# Tuning a nanobody against a Leptospira NTF2 family protein

The target is a nuclear transport factor 2 family protein from Leptospira.

Target sequence: MNQNQNLQGNNTQSLEETFKTFIGEIDSRQVESLENRFHDQFLDHVSVSGISEMIVSNKEKYIQSLREGKIGGIPRNIQIKSLDIIENFGIVTANLESNLMQFQTQYSFLWTDGRWKVIHALVAAKKN

Starting nanobody, numbered sequentially along the chain: QVQLVESGGRLVQTGGSLRLSCAASGDLSSIDMMGWFRQAPGKEREFVAAISRSTGIPYYADSVAGRFTISRDNAKNTVALQMNSLKPEDTAIYYCAAGPGLLRILTTPYWGQGTQVTVSS

Predicted starting complex, target first:
Amino acid sequence: MNQNQNLQGNNTQSLEETFKTFIGEIDSRQVESLENRFHDQFLDHVSVSGISEMIVSNKEKYIQSLREGKIGGIPRNIQIKSLDIIENFGIVTANLESNLMQFQTQYSFLWTDGRWKVIHALVAAKKN
Amino acid sequence: QVQLVESGGRLVQTGGSLRLSCAASGDLSSIDMMGWFRQAPGKEREFVAAISRSTGIPYYADSVAGRFTISRDNAKNTVALQMNSLKPEDTAIYYCAAGPGLLRILTTPYWGQGTQVTVSS
Repeated sequence: MNQNQNLQGNNTQSLEETFKTFIGEIDSRQVESLENRFHDQFLDHVSVSGISEMIVSNKEKYIQSLREGKIGGIPRNIQIKSLDIIENFGIVTANLESNLMQFQTQYSFLWTDGRWKVIHALVAAKKN
Repeated sequence: QVQLVESGGRLVQTGGSLRLSCAASGDLSSIDMMGWFRQAPGKEREFVAAISRSTGIPYYADSVAGRFTISRDNAKNTVALQMNSLKPEDTAIYYCAAGPGLLRILTTPYWGQGTQVTVSS
């Protein structure tokens, strides 16, 4: 099995590459590249340690928050804990770390139109 | 450059109430989150509360939820912290903080100079 076929199919190799690229694009605020990463029904739920309220974002709010500098822009190390495929869903569990914060995450992707699109994120954030 | 000026810190009794205010000035074009941190002697500065200027959604530390209320006045570029049911452990220097969003205010905010709150038994 060659690398190009694995990156073009609904499999764990293409899911892993999509996830790493996606996180890198957030961390460098590459908003134009990110427009096609999100499913239109995307939701993000972020819990911050020690704070009662969650941050909830849809696609439009998430992208606008990147443009405004409210989120993103800080390099993070990626430690993938698991990759699972359930029919057309891809599920990534990962720890992300920057010099300022730690993130325990679960990302859900949908395989549609020949690519992975992110549809949901659960994020537990904690200041270092 | 952003400038933050706190006011309202003083001595109050346990069980009492106090209202802090913070006025922001300068270039506020990238500032959506304003709020409060506090630092007790010998302790690290800790988050208390913040509010979004655009949405009005407040965020509270677990330790003050239900006792403190943060509010905004966008016409005056101010935020206020109403502190009720004060306890001696609320004694601290209270700092106004500002930034583009909640995660950024928690890590690299602009800071005010602080105002002292002392809660006596």

All structures and binding outcomes here come from computation rather than measurement.

## 1. Asp32 to Gln, Arg104 to Lys

Problem: For binding, is changing the nanobody's Asp32 to Gln and Arg104 to Lys an improvement or a regression?

Solution: A predicted regression, so the starting design remains the incumbent, our best so far. In CDR1, Gln32 still touches target Lys70 but loses aspartate's salt bridge, a plausible cost. In CDR3, Lys104 adds contact with target Lys70 and a hydrogen bond to Gly72's backbone, yet keeps a positive charge beside target Arg29.

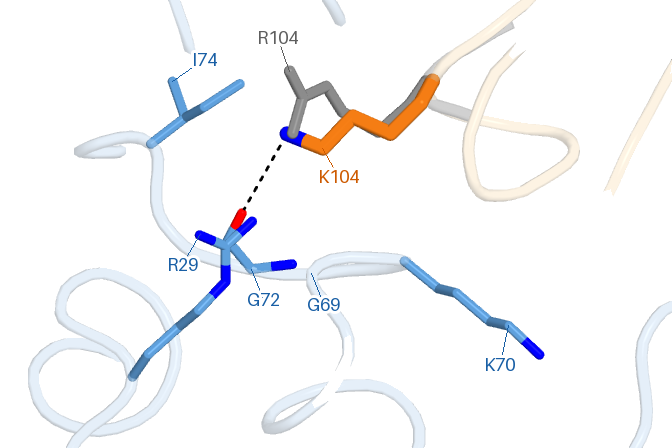
Arg104 to Lys, with the old side chain gray, the new one orange, and target residues including Arg29, Lys70 and Gly72 blue. Each close-up shows one of several predicted models, with close polar atoms joined by dashes; some don't hold up in repeat predictions, and the text doesn't count them.

## 2. Asp32 to Leu, Leu102 to Ala

Problem: Is Asp32 to Leu with Leu102 to Ala likely to gain or lose affinity?

Solution: Likely to lose a great deal. The candidate cannot be placed reliably, leaving its contacts unknown. The changes remove both the charge paired with target Lys70 and the CDR3 bulk resting against target Ile51 and Ile55.

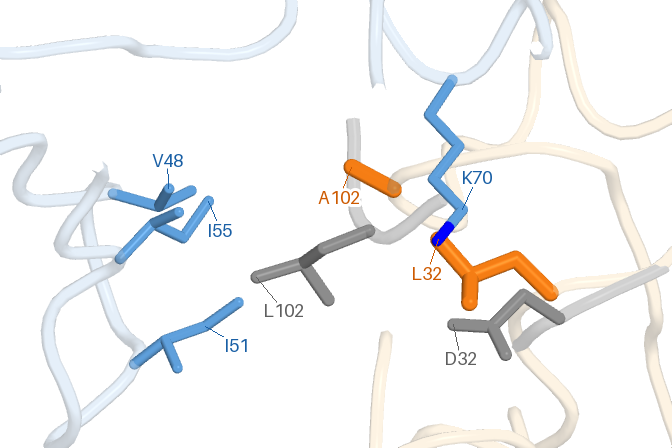
Leu102 to Ala and Asp32 to Leu, overlaid on the incumbent's pose near target Ile51, Ile55 and Lys70.

## 3. Gly101 to Glu, Thr107 to Leu

Problem: Where does Gly101 to Glu with Thr107 to Leu land relative to the incumbent?

Solution: Far below it, by prediction. In CDR3, Glu101 meets target Lys70 and Ile71 where glycine only grazed Lys70, and Leu107 keeps threonine's contacts with target Leu100 and Met101. Despite gains nearby, binder Asp32 loses its salt bridge, perhaps because glutamate crowds the lysine.

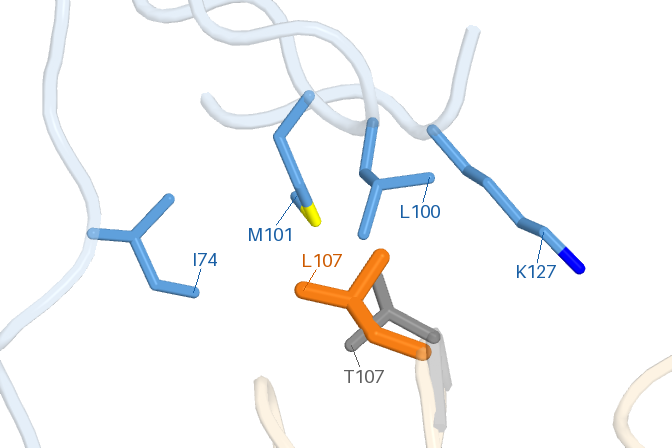
Thr107 to Leu beside target Leu100 and Met101.

## 4. Pro58 to Asn, Leu103 to Phe

Problem: Does Pro58 to Asn with Leu103 to Phe improve binding or set it back?

Solution: Modelled binding falls back. CDR2 position 58 only brushes target Glu53 either way. In CDR3, the new ring keeps leucine's contact with target Met101 and adds the target's Val48, Phe103 and Ala125. These richer contacts do not explain the loss.

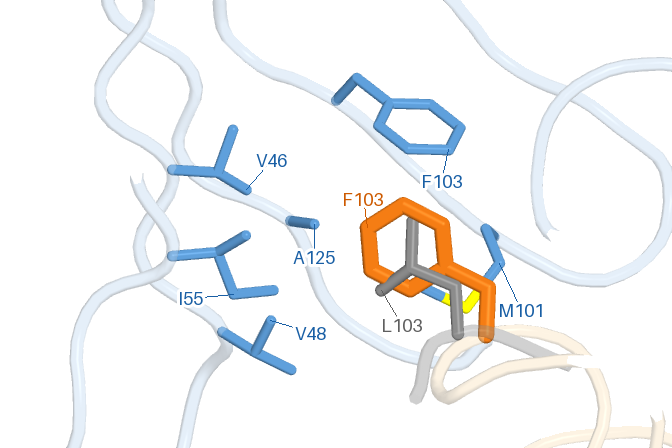
Leu103 to Phe among target Val48, Met101, Phe103 and Ala125.

## 5. Gly101 to Tyr, Leu106 to Asn

Problem: Should affinity rise or fall with Gly101 to Tyr and Leu106 to Asn?

Solution: It is expected to fall sharply, and no dependable binding arrangement emerges. Tyrosine may be too large beside target Lys70, while polar asparagine may poorly replace the leucine lying against target Ile51.

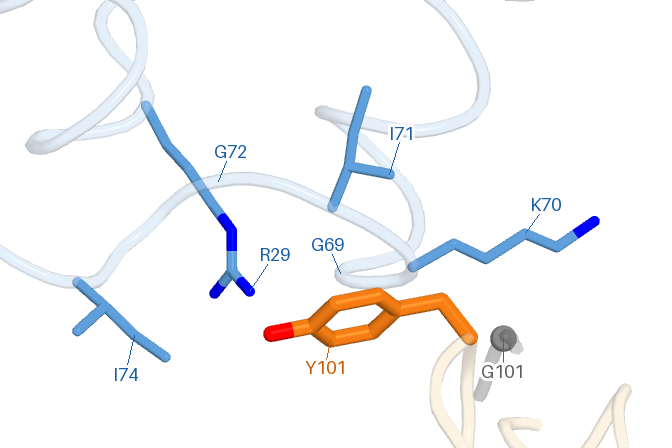
Gly101 to Tyr, overlaid on the incumbent's pose near target Lys70 and Ile71.

## 6. Arg104 to Ile, Ile105 to Leu

Problem: Where does Arg104 to Ile with Ile105 to Leu stand against the incumbent?

Solution: Above it in the prediction, and both changes carry forward. Ile104 only skims target Arg29, Gly69 and Lys70, position 105 has no steady contact before or after, and binder Leu102 loses target Ile51. Relief of charge repulsion with target Arg29, which lysine would not provide, is a plausible but untested explanation.

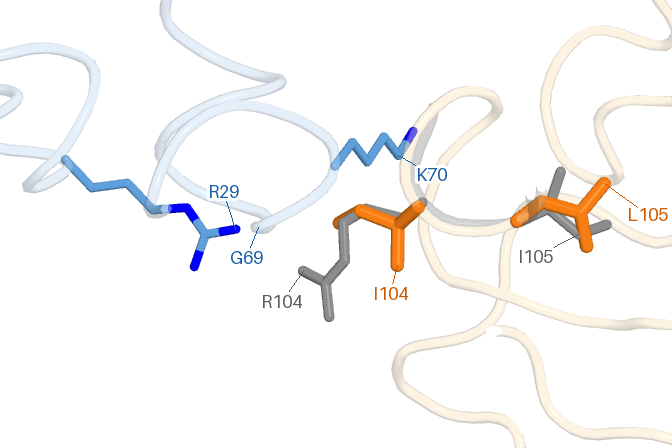
Arg104 to Ile and Ile105 to Leu, with target Arg29, Gly69 and Lys70.

## 7. Asp32 to Ser, Leu102 to Phe

Problem: Is Asp32 to Ser with Leu102 to Phe an improvement or a regression?

Solution: A large predicted regression. Phe102 reaches target Ile51 as well as leucine's partner Ile55. Ser32 stays against target Lys70 without the salt bridge, suggesting that proximity cannot replace charge, though the ring may also contribute.

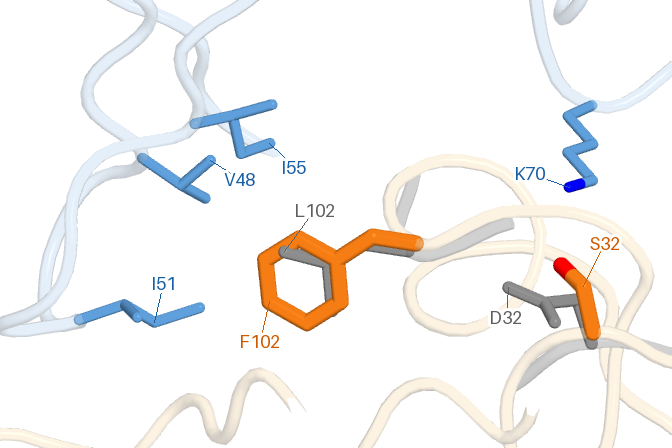
Leu102 to Phe and Asp32 to Ser, with target Ile51, Ile55 and Lys70.

## 8. Tyr59 to Arg, Gly101 to Ser

Problem: Is Tyr59 to Arg with Gly101 to Ser likely to gain or lose affinity?

Solution: Likely to lose it. In CDR2, Arg59 keeps tyrosine's contact with target Glu53, adds Ile51, and hydrogen-bonds to the Glu53 and Met54 backbones. Ser101 bonds to target Lys70's backbone, but binder Asp32 loses its salt bridge, as it did with Glu101. That may outweigh the new bonds.

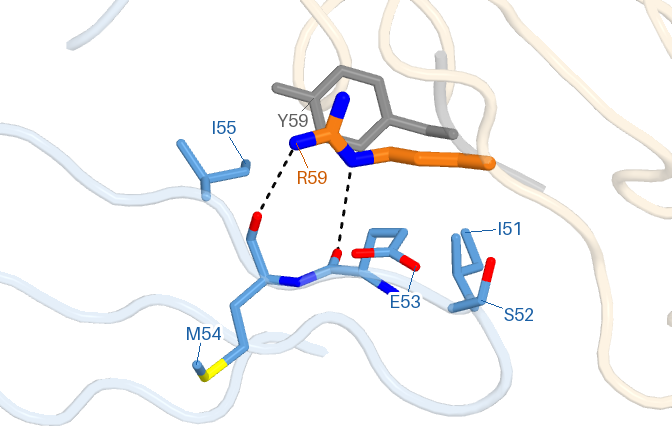
Tyr59 to Arg beside target Ile51, Glu53 and Met54.

## 9. Thr55 to Asp, Thr108 to Arg

Problem: Where does Thr55 to Asp with Thr108 to Arg land?

Solution: Above the incumbent in modelled binding, so both changes stay. CDR2 position 55, previously without a steady partner, now grazes target Lys61, possibly through charge attraction. In CDR3, the longer Arg108 keeps target Leu100 and adds Ile74. Binder Leu102 also regains target Ile51, and binder Leu103 picks up target Ile55. Either change could be responsible.

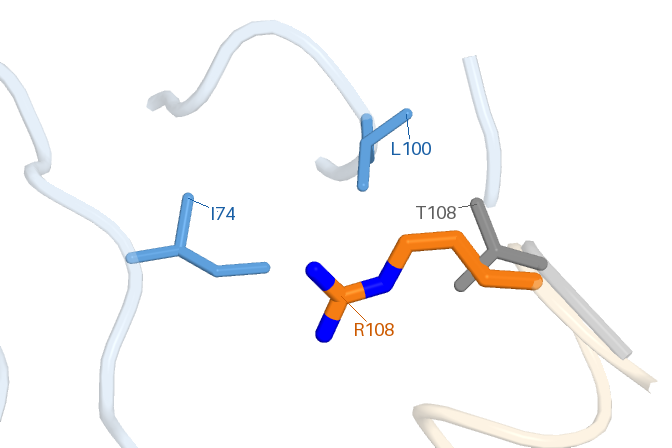
Thr108 to Arg beside target Ile74 and Leu100.

## 10. Asp32 to Thr, Thr107 to Ser

Problem: Is Asp32 to Thr with Thr107 to Ser a step forward or back?

Solution: A long step back, as computed. Thr32 touches target Lys70 without a salt bridge. Ser107, lacking threonine's methyl group, keeps target Leu100 but loses Met101, and binder Leu103 parts from target Ile55 and Met101. Both charge pairing and hydrophobic packing appear to suffer.

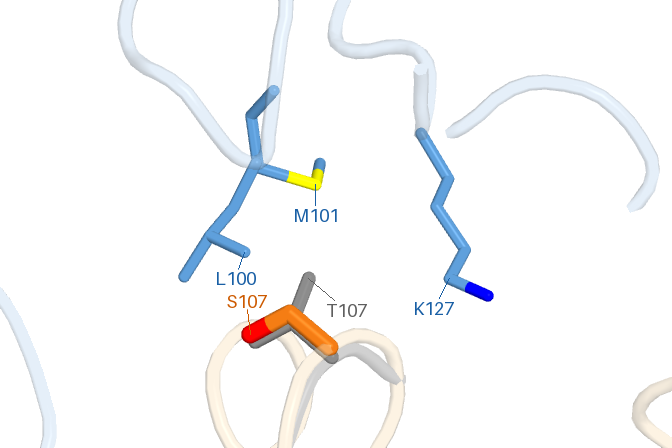
Thr107 to Ser near target Leu100, Met101 and Lys127.

## 11. Leu103 to Ile, Ile104 to Leu

Problem: Should Leu103 to Ile with Ile104 to Leu strengthen or weaken binding?

Solution: Weaker binding is expected. Ile103 retains target Met101 but loses Ile55, and Leu104 only brushes target Lys70, where isoleucine now sits closely. Both swaps preserve size and hydrophobicity, so branching probably matters.

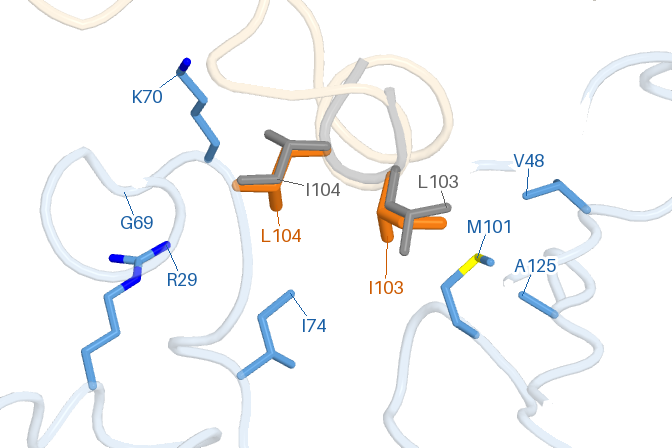
Leu103 to Ile and Ile104 to Leu, with target Val48, Lys70 and Met101.

## 12. Ser54 to Tyr, Leu103 to Ile

Problem: How does Ser54 to Tyr with Leu103 to Ile compare with the incumbent?

Solution: It is predicted to land far below. Ile103 again loses target Ile55. In CDR2, serine's faint contact with target Lys70 gives way to a tyrosine with no steady partner. The contacts leave the size of the drop unexplained.

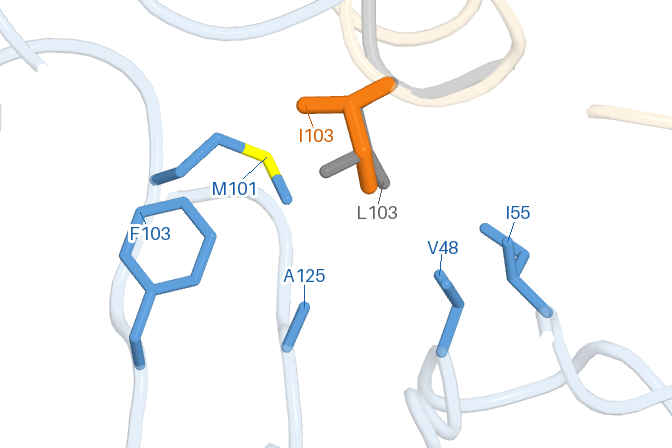
Leu103 to Ile near target Val48, Ile55 and Met101.

## 13. Pro100 to Tyr, Leu106 to Ser

Problem: Is Pro100 to Tyr with Leu106 to Ser an improvement or a regression?

Solution: A severe predicted regression, with no trustworthy complex to inspect. In the incumbent's CDR3, Pro100 grazes target Gly69 and Lys70, while Leu106 rests on target Ile51 and bonds through its backbone to Lys127. Added bulk at 100 or lost hydrophobicity at 106 could unsettle the loop.

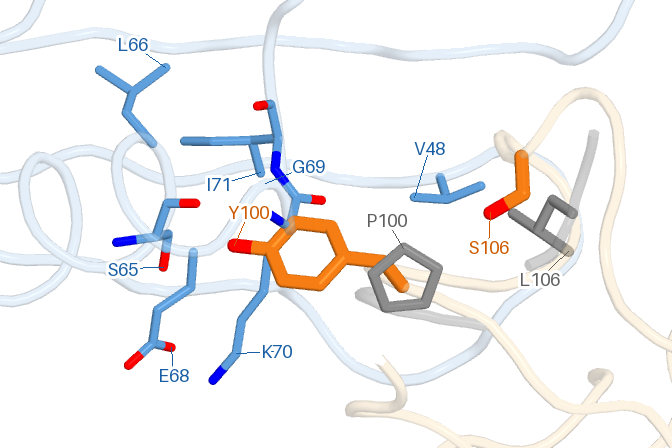
Pro100 to Tyr and Leu106 to Ser, overlaid on the incumbent's pose near target Val48, Gly69 and Lys70.

## 14. Leu102 to Phe, Thr107 to Leu

Problem: Is Leu102 to Phe with Thr107 to Leu likely to gain or lose affinity?

Solution: Likely to lose heavily. Both positions keep their partners, and Leu107 adds target Lys127. However, binder Leu106 loses target Ile51 and binder Arg108 loses target Leu100, suggesting that the larger side chains displace their neighbours.

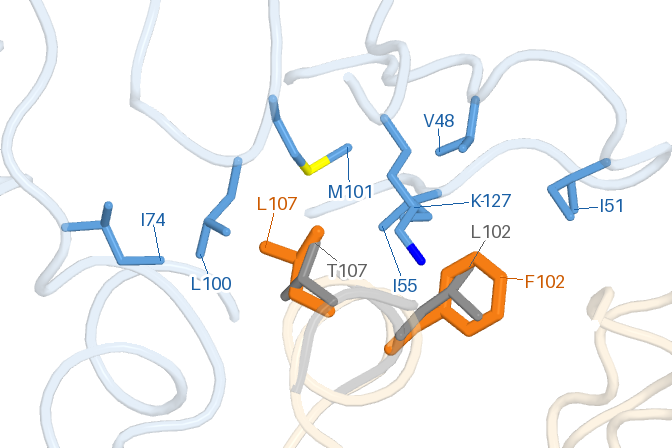
Thr107 to Leu and Leu102 to Phe, with target Ile51, Ile55, Leu100 and Met101.

## 15. Pro100 to Asn, Leu106 to Ile

Problem: Where does Pro100 to Asn with Leu106 to Ile land?

Solution: Above the incumbent in the prediction, so it takes over. Where proline made only glancing contact, Asn100 lies against target Lys70 and hydrogen-bonds to the Glu68 and Gly69 backbones at a helix end. Ile106 sits more loosely by target Ile51 and loses the Lys127 bond. Asparagine's amide looks the likelier contributor, though neither change is tested alone.

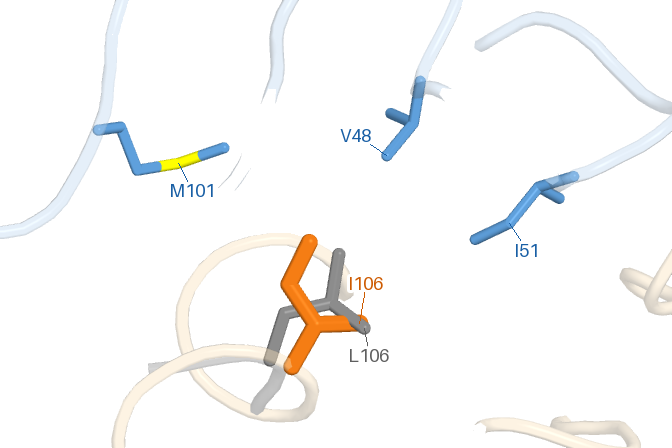
Leu106 to Ile near target Val48, Ile51 and Met101.

## 16. Asn100 to Pro, Leu102 to Phe

Problem: Does Asn100 to Pro with Leu102 to Phe improve binding or set it back?

Solution: It sets modelled binding back. Proline gives up the hydrogen bonds to target Glu68 and Gly69. Phe102 adds target Val48 to Ile51 and Ile55, while binder Tyr59 trades target Ile51 for Ile55. The missing bonds, the ring or both could be at fault.

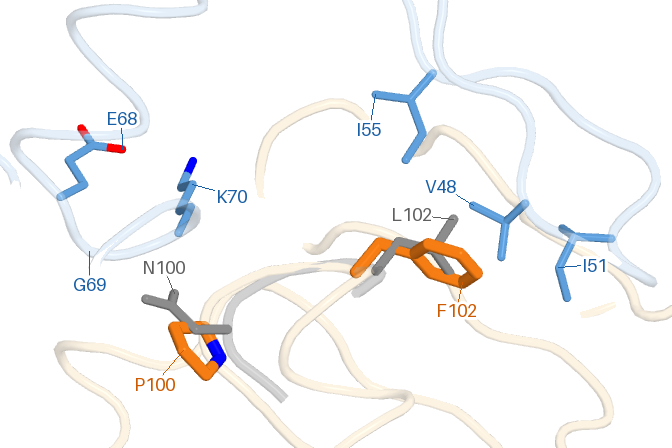
Leu102 to Phe and Asn100 to Pro, with target Val48, Ile51, Glu68 and Gly69.

## 17. Tyr59 to Lys, Ile106 to Trp

Problem: Should affinity rise or fall with Tyr59 to Lys and Ile106 to Trp?

Solution: A steep fall is expected, and the nanobody's placement becomes uncertain. Lysine removes the ring that lay against target Ile51 and Glu53, and tryptophan may overfill the space near target Val48, Ile51 and Met101.

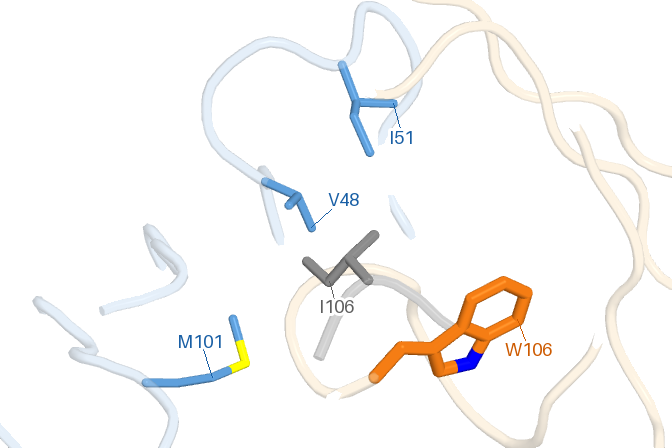
Ile106 to Trp, overlaid on the incumbent's pose near target Val48, Ile51 and Met101.

## 18. Pro58 to His, Tyr59 to Met

Problem: Where does Pro58 to His with Tyr59 to Met stand against the incumbent?

Solution: Far below it, as computed. His58, like proline, skims target Glu53, and Met59 adds target Ile55 to tyrosine's partners. But the nanobody shifts: its Asp62 loses a hydrogen bond to target Ser52, its Leu102 leaves target Ile51, and its Leu103 leaves target Met101. That disruption probably outweighs the local gain.

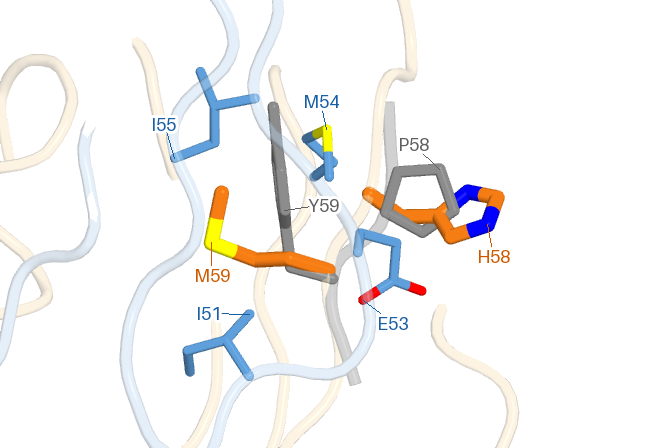
Tyr59 to Met and Pro58 to His beside target Ile51, Glu53 and Ile55.

## What this target wants

Candidate 15 is the best design, with a confidently modelled interface and far better predicted binding than the start. It carries Thr55 to Asp, Pro100 to Asn, Arg104 to Ile, Ile105 to Leu, Leu106 to Ile and Thr108 to Arg.

Final sequence: QVQLVESGGRLVQTGGSLRLSCAASGDLSSIDMMGWFRQAPGKEREFVAAISRSDGIPYYADSVAGRFTISRDNAKNTVALQMNSLKPEDTAIYYCAAGNGLLILITRPYWGQGTQVTVSS

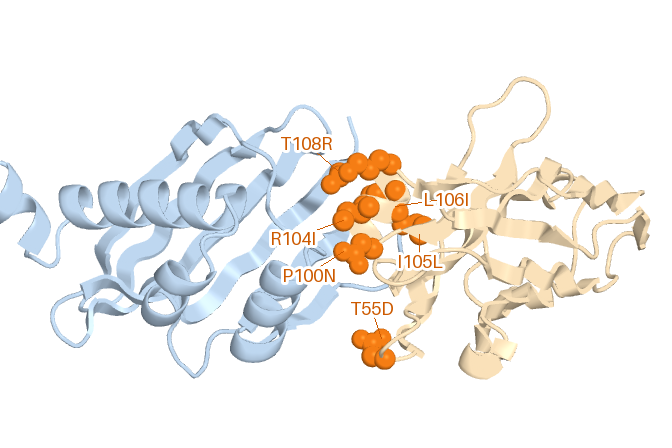
The final complex, with the target pale blue, the binder pale orange, and side chains that differ from the start as orange spheres.

Because changes come in pairs, single-position preferences are inferences. Around target Lys70, the predictions favor Asp32 for the salt bridge, a hydrogen-bonding Asn100, a minimal Gly101, and an uncharged Ile104 near target Arg29. The target loop from Gly50 to Glu53 is held by the binder's aromatic Phe47 and Tyr59, with hydrogen bonds from framework Tyr60 and Asp62.

Against the target's hydrophobic Ile51, Ile55, Leu100 and Met101, the predictions favor leucines at 102 and 103, a medium aliphatic residue at 106, threonine at 107 and a long arginine at 108. They disfavor candidates that neutralize Asp32, enlarge Gly101, replace Tyr59, make 106 polar, or put aromatic rings at 102, 103 or 106, even when new contacts appear.